Design of a nanobody against a Mycoplasma thioredoxin family protein

The target is a thioredoxin family protein from Mycoplasma, possibly a single domain of it.

Target sequence: MKITPWEDALKLITNKENTNVTFFVIFTRHQDWNCMVMSEEYKIVRKHFQNEKSVQFLHVDIDESKLLTEINSPFRVLQVPTFLIIFNNKVKRSGSGYYPREIMIDFIEENLD

Starting nanobody, numbered sequentially along the chain: QVKLQESGGGLVQPGGSLRLSCASSVPVLSFNGVGWYRQAPGKQRELVAGILRSGNPDYADSVKGRFTISRDDAKNTVFLQMNSLTTEDTAVYYCNALKGRIGSSINYWGQGTQVTVSS

Predicted structure:
């Protein structure tokens, strides 16, 4: 998955045309062991929803986007790895550290009709 | 009572090679991943290489192309083949095994093995 600058990811998330889209957003750091371990779980979650147009996946690198150094981050991501599930510009679920794929899949599905 | 035992460290000349081993007292596949860290004097411990349960490896930029991580599941052992060593590779090398828990993780550490690269 291509790394997206946070500013661009935020434009997609807040776009009025994406009101029926559930965003799964992961925040990672390069060469972080916990992020490497979670990359396998995130990859499987993405594959599970690969044909679901109402779910979109975004990958943000916190160092490239300087998120952990910004006090006024709109979603307040404080550590990595972190996922956010966002619908209608509101965080529905979030998690930091290890989460198994099954839990994250369930979280996404609860936001689908 | 998870125990990780490193071996294979030593003194080697620049351009030389070493093979580190990390033997686990439990099946290696019981961890989400096993990796190698190193710590040089006065520096922070840094991830060198890791291998996930799936078998997928990853490497620090400073060692890509020179180091290879591998795993022998029958022997419960993870290896780090280190080639083209330079003095910058001098450090204590630690095996780490990570077992995920929801919202956190458990890290198991070996005692470390010294690698010294000097002429």
């Amino acid at each position: 998955m291509k790394i997206t600058p946070w500013e661009d990811a935020l434009k997609l998330i807040t776009n009025k045309e994406n009101t029926n889209v559930t965003f799964f957003v992961i925040f990672t750091r390069h060469q972080d062991w916990n992020c490497m371990v979670m990359s396998e779980e995130y990859k499987i979650v993405r594959k599970h929803f690969q044909n679901e147009k109402s779910v979109q996946f975004l990958h943000v690198d916190i160092d490239e986007s300087k998120l952990l150094t910004e006090i006024n981050s709109p979603f307040r991501v404080l550590q990595v790895p972190t996922f956010l599930i966002i619908f209608n510009n509101k965080v529905k679920r979030s998690g930091s550290g290890y989460y198994p794929r099954e839990i994250m899949i369930d979280f996404i599905e609860e936001n689908l009709d | 009572q998870v125990k990780l035992q490193e071996s294979g460290g030593g003194l080697v000349q620049p351009g030389g090679s070493l093979r580190l081993s990390c033997a686990s007292s439990v099946p290696v596949l019981s961890f989400n991943g096993v990796g190698w860290y190193r710590q040089a004097p006065g520096k922070q411990r840094e991830l060198v290489a890791g291998i996930l349960r799936s078998g997928n490896p990853d490497y620090a930029d400073s060692v890509k192309g020179r180091f290879t991580i591998s795993r022998d599941d029958a022997k419960n052992t993870v290896f780090l083949q280190m080639n083209s060593l330079t003095t910058e590779d001098t450090a204590v090398y630690y095996c780490n095994a990570l077992k995920g828990r929801i919202g956190s993780s458990i890290n198991y550490w070996g005692q470390g093995t010294q690698v010294t690269v000097s002429s």

All structures and effects on binding here are computed estimates, not measurements.

1. For R101V and N107H together, both in the binder's CDR3, the model expects binding to rise. Val101 only grazes the target's Tyr98, as the arginine did. Asn107 had little contact with the target's Trp33, whereas His107 hydrogen-bonds to the neighboring Asn34. That bond is a plausible source of the gain, but neither change is tested alone. Both enter the parent sequence.

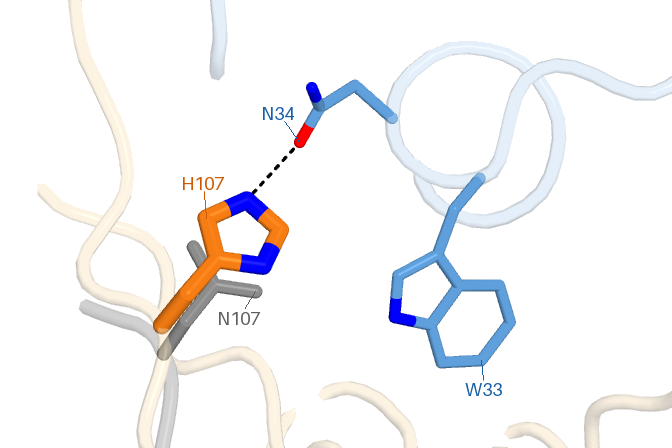
N107H beside the target's Trp33 and Asn34, with the old side chain gray, the new one orange and target residues blue. These views use one predicted model apiece and draw its polar contacts as dashes; the discussion ignores those that don't recur across predictions.

2. The binder with S54Y, in CDR2, is predicted to underperform the parent sequence. Ser54 lies just within reach of the target's Glu40, while the tyrosine finds no stable contact, and the binder's Asn56 loses its hydrogen bond to Glu40. The ring may disturb the polar groups around this carboxylate. Serine stays.

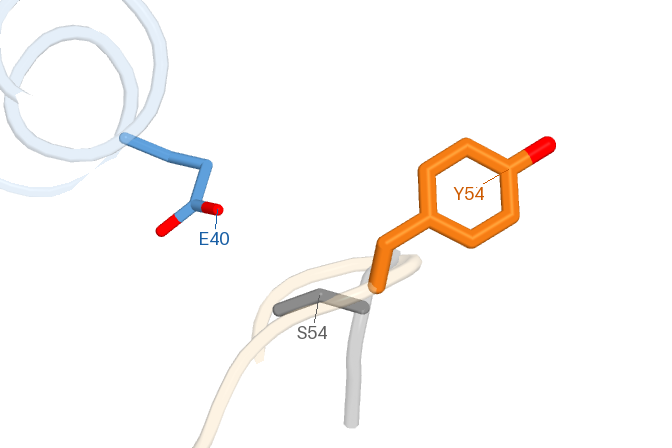
S54Y and the target's Glu40.

3. As far as predicted binding goes, pairing D58W in CDR2 with G100L in CDR3 is detrimental. Asp58 rested against the target's Met36; tryptophan adds contact with Gln31 and Trp33 and a hydrogen bond to the Gln31 backbone. Leu100 meets the target's Glu41 and Tyr98, where glycine only skimmed Tyr98. However, the pose shifts. The binder's Tyr37 leaves Trp33, its Asn56 and Asp61 lose hydrogen bonds to Glu40 and His30, and its Arg53 approaches the target's like-charged Arg101. The added bulk seems to cost more than it gains, and neither change is kept.

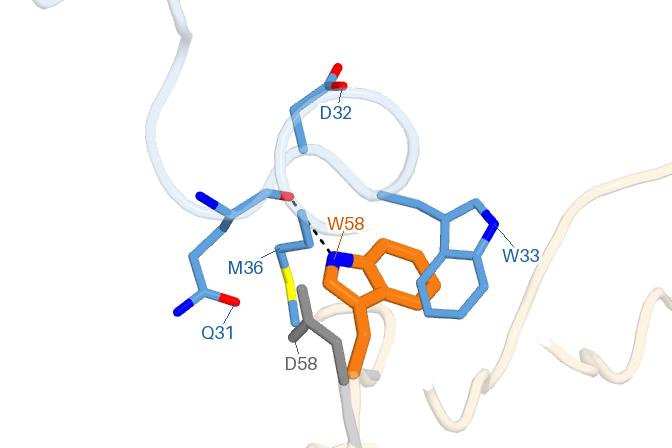
D58W near the target's Gln31, Asp32, Trp33 and Met36, with the old binder overlaid on the new pose.

4. If the binder is given V101I in CDR3, it will likely bind about as before. Either side chain only brushes the target's Tyr98, so the extra carbon probably has little to bury. The binder's Asn32 gains packing and a hydrogen bond with that tyrosine, without evident benefit. Valine stays.

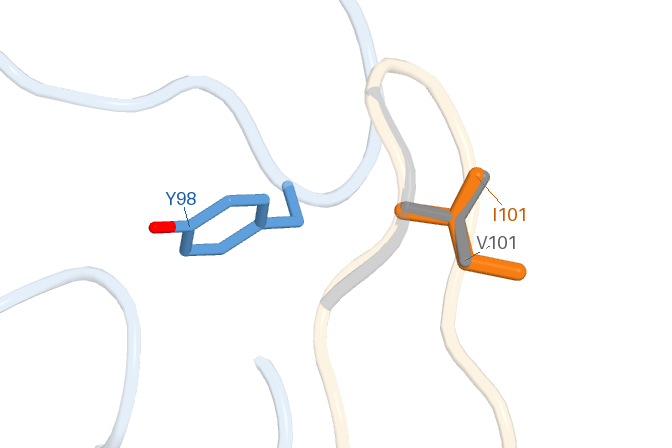
V101I and the target's Tyr98.

5. The predicted verdict on L98D, in CDR3, is strongly detrimental. Leucine covers the target's Trp33, Asn34 and Val37. Aspartate loses Asn34 and holds a charge against the two nonpolar residues, probably shedding water with little compensation. The binder's Ser104 also loses its backbone hydrogen bond to the target's Tyr98. The change is dropped.

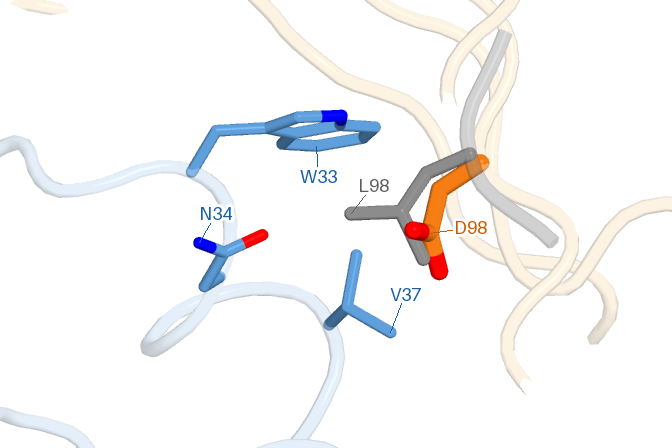
L98D beside the target's Trp33, Asn34 and Val37.

6. For N32I, in CDR1, the model expects binding to hold. Isoleucine turns marginal contact with the target's Val37 and Tyr98 into firm packing, and the binder's Ile102 also reaches that tyrosine. Meanwhile the binder's Leu52 leaves Met36, and its Leu98 leaves Trp33 and Asn34. Gains and losses appear to cancel, and asparagine stays.

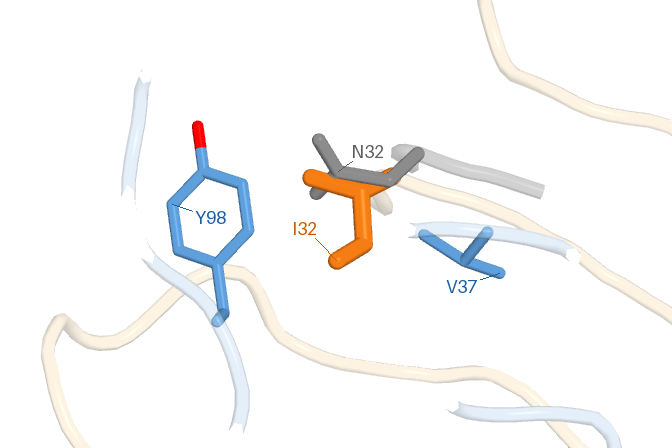
N32I with the target's Val37 and Tyr98.

7. The binder with S54M is expected to bind less well than the parent sequence. Methionine, like serine, makes only glancing contact with the target's Glu40, so the contacts do not explain the decline. Together with S54Y, it suggests that this CDR2 position prefers a small polar group. Serine is retained.

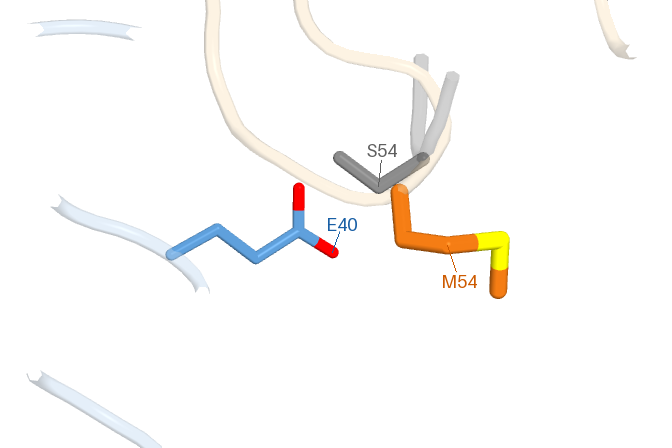
S54M and the target's Glu40.

8. For predicted binding, D58R in CDR2 is beneficial. Arginine keeps the contact with the target's Met36 and adds a salt bridge to Glu40 on the same helix. Its long aliphatic stem suits the methionine, and its positive tip probably suits this acidic neighborhood better than aspartate did. The binder's Leu47 takes over from Leu52 in touching Met36. D58R joins the parent sequence.

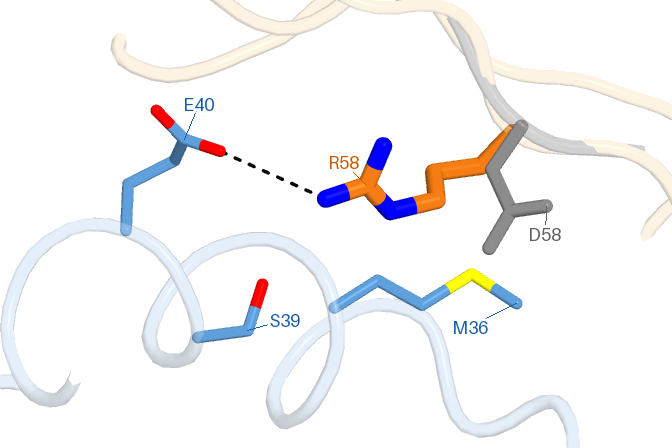
D58R beside the target's Met36, Ser39 and Glu40.

9. Given I51Y in CDR2, the binder will likely bind the target worse. Neither residue makes much contact with the target's Trp33, yet the binder's Asn56 loses its hydrogen bond to Glu40. Position 51 usually faces a nanobody's core, so the ring may act indirectly by distorting the loop. Isoleucine stays.

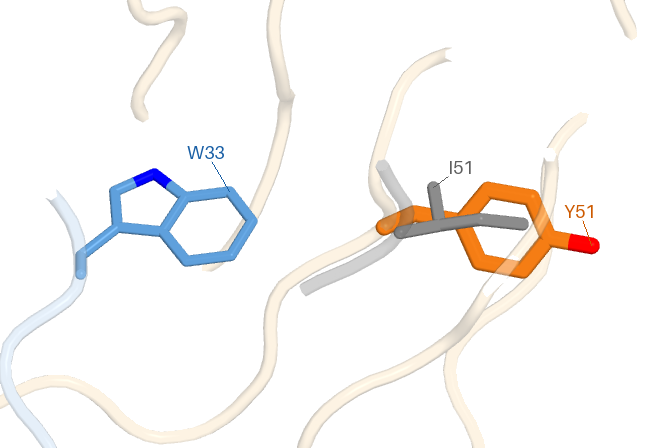
I51Y and the target's Trp33.

10. The computed verdict on G50I in CDR2 with S104T in CDR3 is a large loss. Ile50 presses against the target's Trp33, which glycine hardly reached, but the binder's Leu52 and Asn96 lose their hold on that ring, and its Asp61 loses a hydrogen bond to Gln31. Thr104 gives up serine's backbone hydrogen bond to the target's Tyr98 and only skims Gly97 and Tyr98. Crowding of the tryptophan, disturbed backbone pairing or both could be responsible. Neither change is kept.

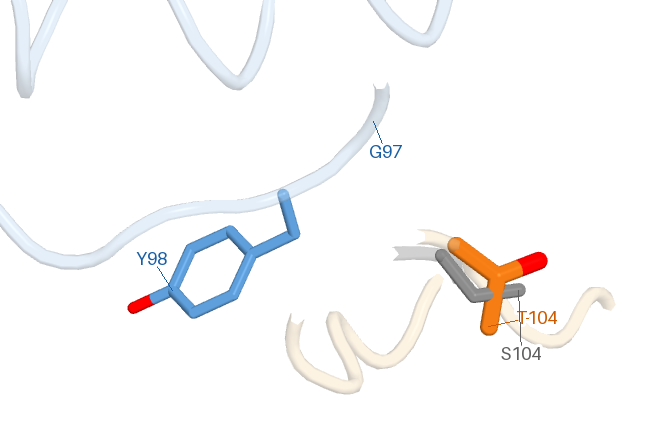
S104T beside the target's Gly97 and Tyr98.

11. For L52Y, in CDR2, the model expects binding to fall sharply. Leucine sits against the target's Trp33, Val37 and Glu40. Tyrosine keeps these contacts and reaches Met36, even hydrogen-bonding to its backbone. But the binder's Arg58 loses contact with Met36, and its Asn56 and Asp61 lose hydrogen bonds to Glu40 and His30. The ring seems too large to fit without displacing its neighbors, and leucine stays.

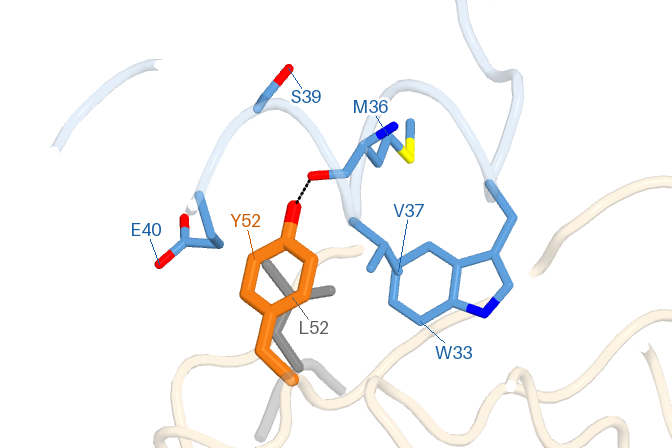
L52Y among the target's Trp33, Met36, Val37, Ser39 and Glu40.

12. The binder with G103N, in CDR3, is predicted to roughly match the parent sequence. The backbone hydrogen bond to the target's Tyr98 persists, and asparagine adds packing and a hydrogen bond with Tyr99. These bring no clear gain, perhaps because the backbone pairing matters most here. Glycine is retained.

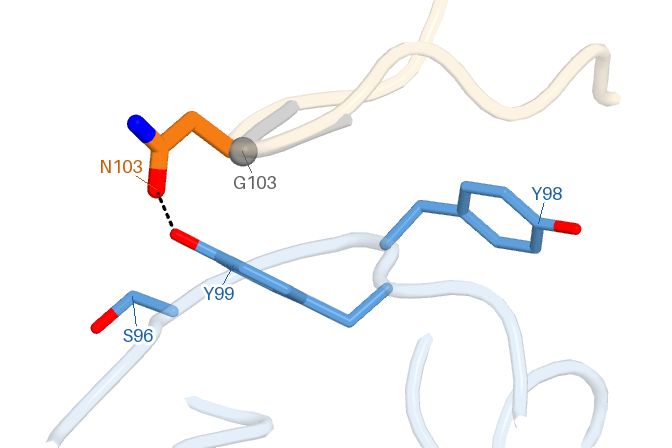
G103N near the target's Ser96, Tyr98 and Tyr99.

13. As far as modelled binding goes, S104G in CDR3 is neutral. Glycine makes the same backbone hydrogen bond to the target's Tyr98 as serine, which suggests that the hydroxyl contributes little. The parent sequence keeps serine.

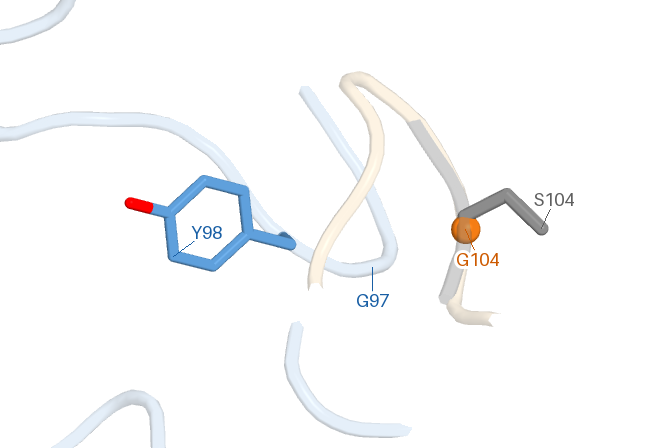
S104G beside the target's Gly97 and Tyr98.

14. If the binder is given G103F, it will likely bind far worse. Phenylalanine keeps glycine's backbone bond to the target's Tyr98 and leans on Tyr99. However, the binder's Ile102 comes away from the target's Tyr99 and Ile103, and its Ser104 loses the backbone bond to Tyr98. Since asparagine is tolerated here, the likely problem is the ring's bulk prying CDR3 off the target loop. Glycine stays.

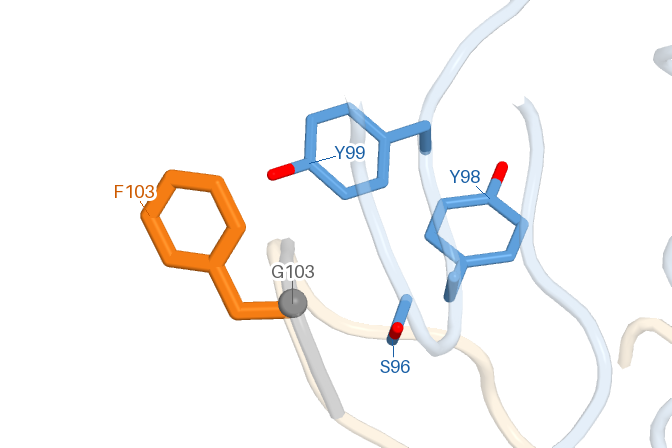
G103F near the target's Ser96, Tyr98 and Tyr99.

15. The predicted verdict on N32Y in CDR1 with R58P in CDR2 is strongly detrimental. Tyr32 trades asparagine's contact with the target's Val37 for packing and a hydrogen bond with Tyr98. Pro58 still touches the target's Met36 but cannot form the Glu40 salt bridge. Hydrogen bonds from the binder's Asn56 to Glu40, and from its Asp61 to His30 and Gln31, also vanish. Proline is a plausible cause, as it removes a charge and constrains the backbone, but its effect is not isolated. Both changes are dropped.

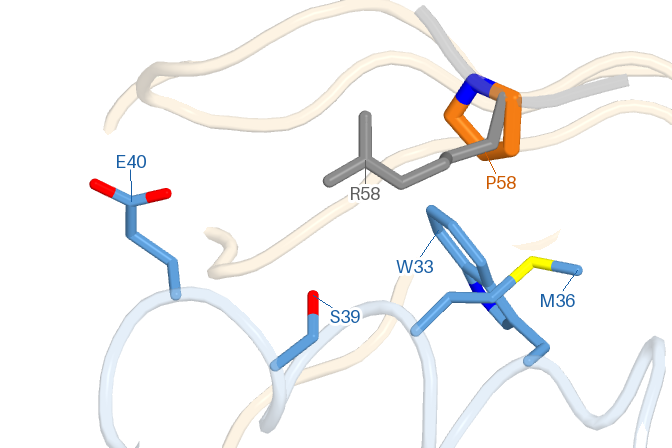
R58P with the target's Trp33, Met36, Ser39 and Glu40.

16. For L52G, the model expects binding to drop steeply. Leucine's packing against the target's Trp33, Val37 and Glu40 dwindles to a faint contact with Glu40, and the binder's Asp61 loses its hydrogen bond to Gln31. Where tyrosine seemed to overfill this CDR2 site, glycine probably leaves a cavity. Leucine is retained.

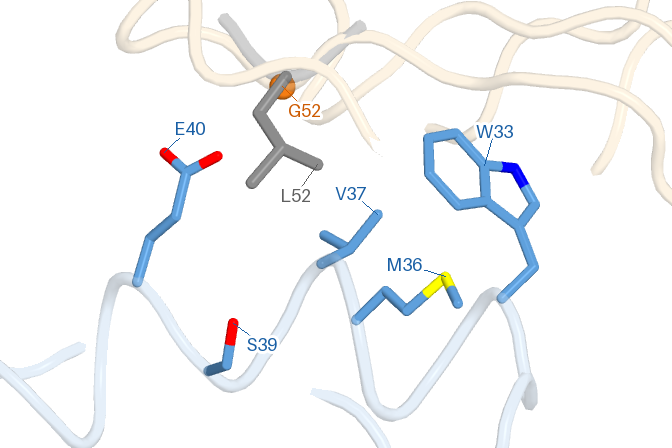
L52G among the target's Trp33, Met36, Val37, Ser39 and Glu40.

17. The binder with L52T in CDR2 and I102M in CDR3 is predicted to fall short of the parent sequence. Thr52 keeps contact with the target's Glu40 but loses Trp33 and Val37, although the binder's Arg58 now reaches Trp33. Met102 covers the target's Tyr99, Pro100 and Ile103 just as isoleucine did. The lost packing points to position 52, though this variant cannot separate the changes. Neither is kept.

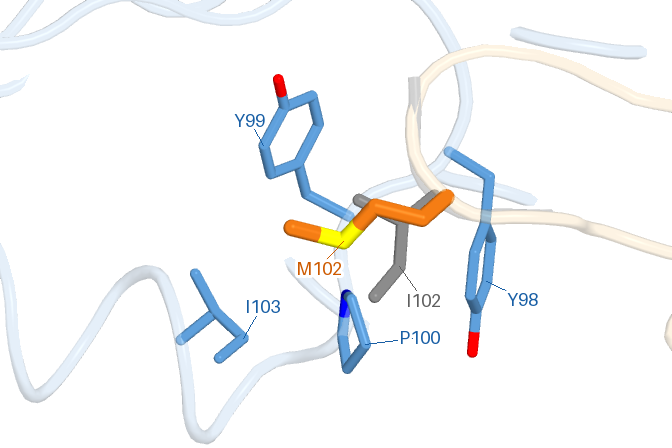
I102M beside the target's Tyr98, Tyr99, Pro100 and Ile103.

18. For computed binding, L98Y in CDR3 is beneficial. The new tyrosine keeps leucine's contacts with the target's Asn34 and Val37, gives up Trp33 and reaches the target's own Tyr98. The larger ring appears to bridge the target's helix and loop, outweighing a lost hydrogen bond from the binder's Ser105 to Asn34. L98Y enters the parent sequence.

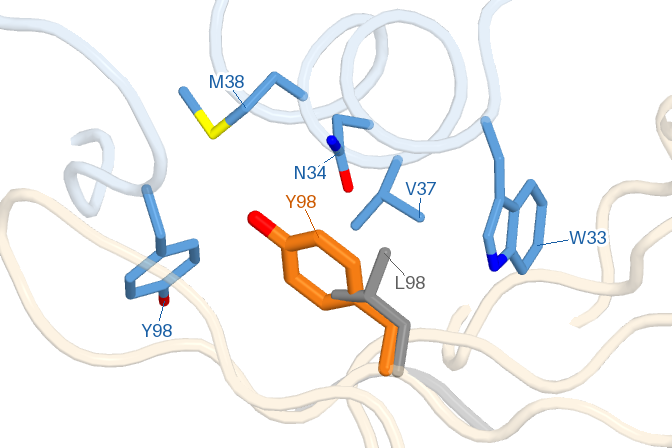
L98Y with the target's Trp33, Asn34, Val37, Met38 and Tyr98.

19. Given Y98Q, the binder will likely bind the target worse. Glutamine still meets the target's Asn34 and Val37 but loses the target's Tyr98. As with aspartate earlier, a smaller polar side chain seems a poor substitute for a broad nonpolar surface. Tyrosine stays.

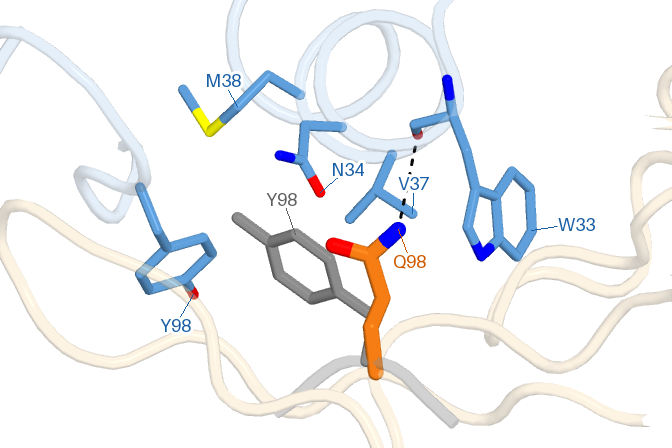
Y98Q with the target's Trp33, Asn34, Val37, Met38 and Tyr98.

The best design is variant 18, which carries D58R, L98Y, R101V and N107H. It has a confidently modelled interface and is predicted to bind far better than the starting nanobody.

Final sequence: QVKLQESGGGLVQPGGSLRLSCASSVPVLSFNGVGWYRQAPGKQRELVAGILRSGNPRYADSVKGRFTISRDDAKNTVFLQMNSLTTEDTAVYYCNAYKGVIGSSIHYWGQGTQVTVSS

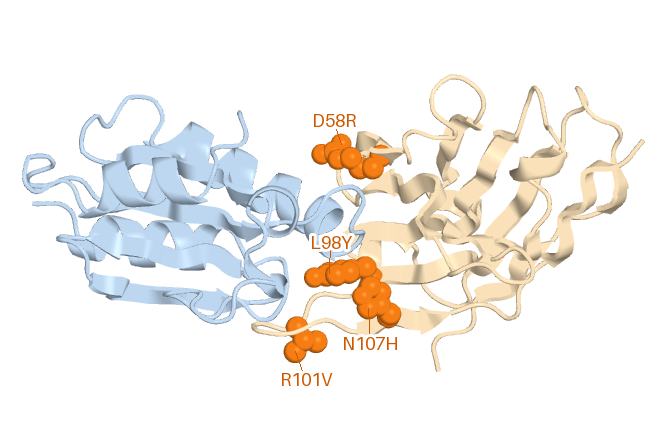
The final complex, with the target pale blue, the binder pale orange and side chains that differ from the start as orange spheres.

The predictions favor a binder that encloses the target's Trp33 and covers the helix that follows it. The binder's Tyr37, Leu47 and Leu52 surround that ring, and its Asn96 hydrogen-bonds to it. Position 52 does best with leucine, a medium-sized hydrophobic residue, and much worse with tyrosine or glycine. At position 98 the model prefers an aromatic ring spanning the target's Asn34, Val37 and Tyr98, and disfavors polar replacements, especially an acid.

Around the target's Glu40, the predictions favor hydrogen-bond donors and a positive charge: the binder's Ser54, Asn56 and Arg58, the last also reaching Met36 and Ser39. The binder's Asp61 holds the target's His30 and Gln31, and its His107 bonds to Asn34. Along the target's Tyr98 loop, the favored arrangement is a hydrophobic residue at binder position 102 against Tyr99, Pro100 and Ile103, followed by small residues at 103 and 104 that pair with the Tyr98 backbone. Bulky residues at binder positions 51, 54 and 103 are best avoided, as is any new contact that comes at the cost of these established ones.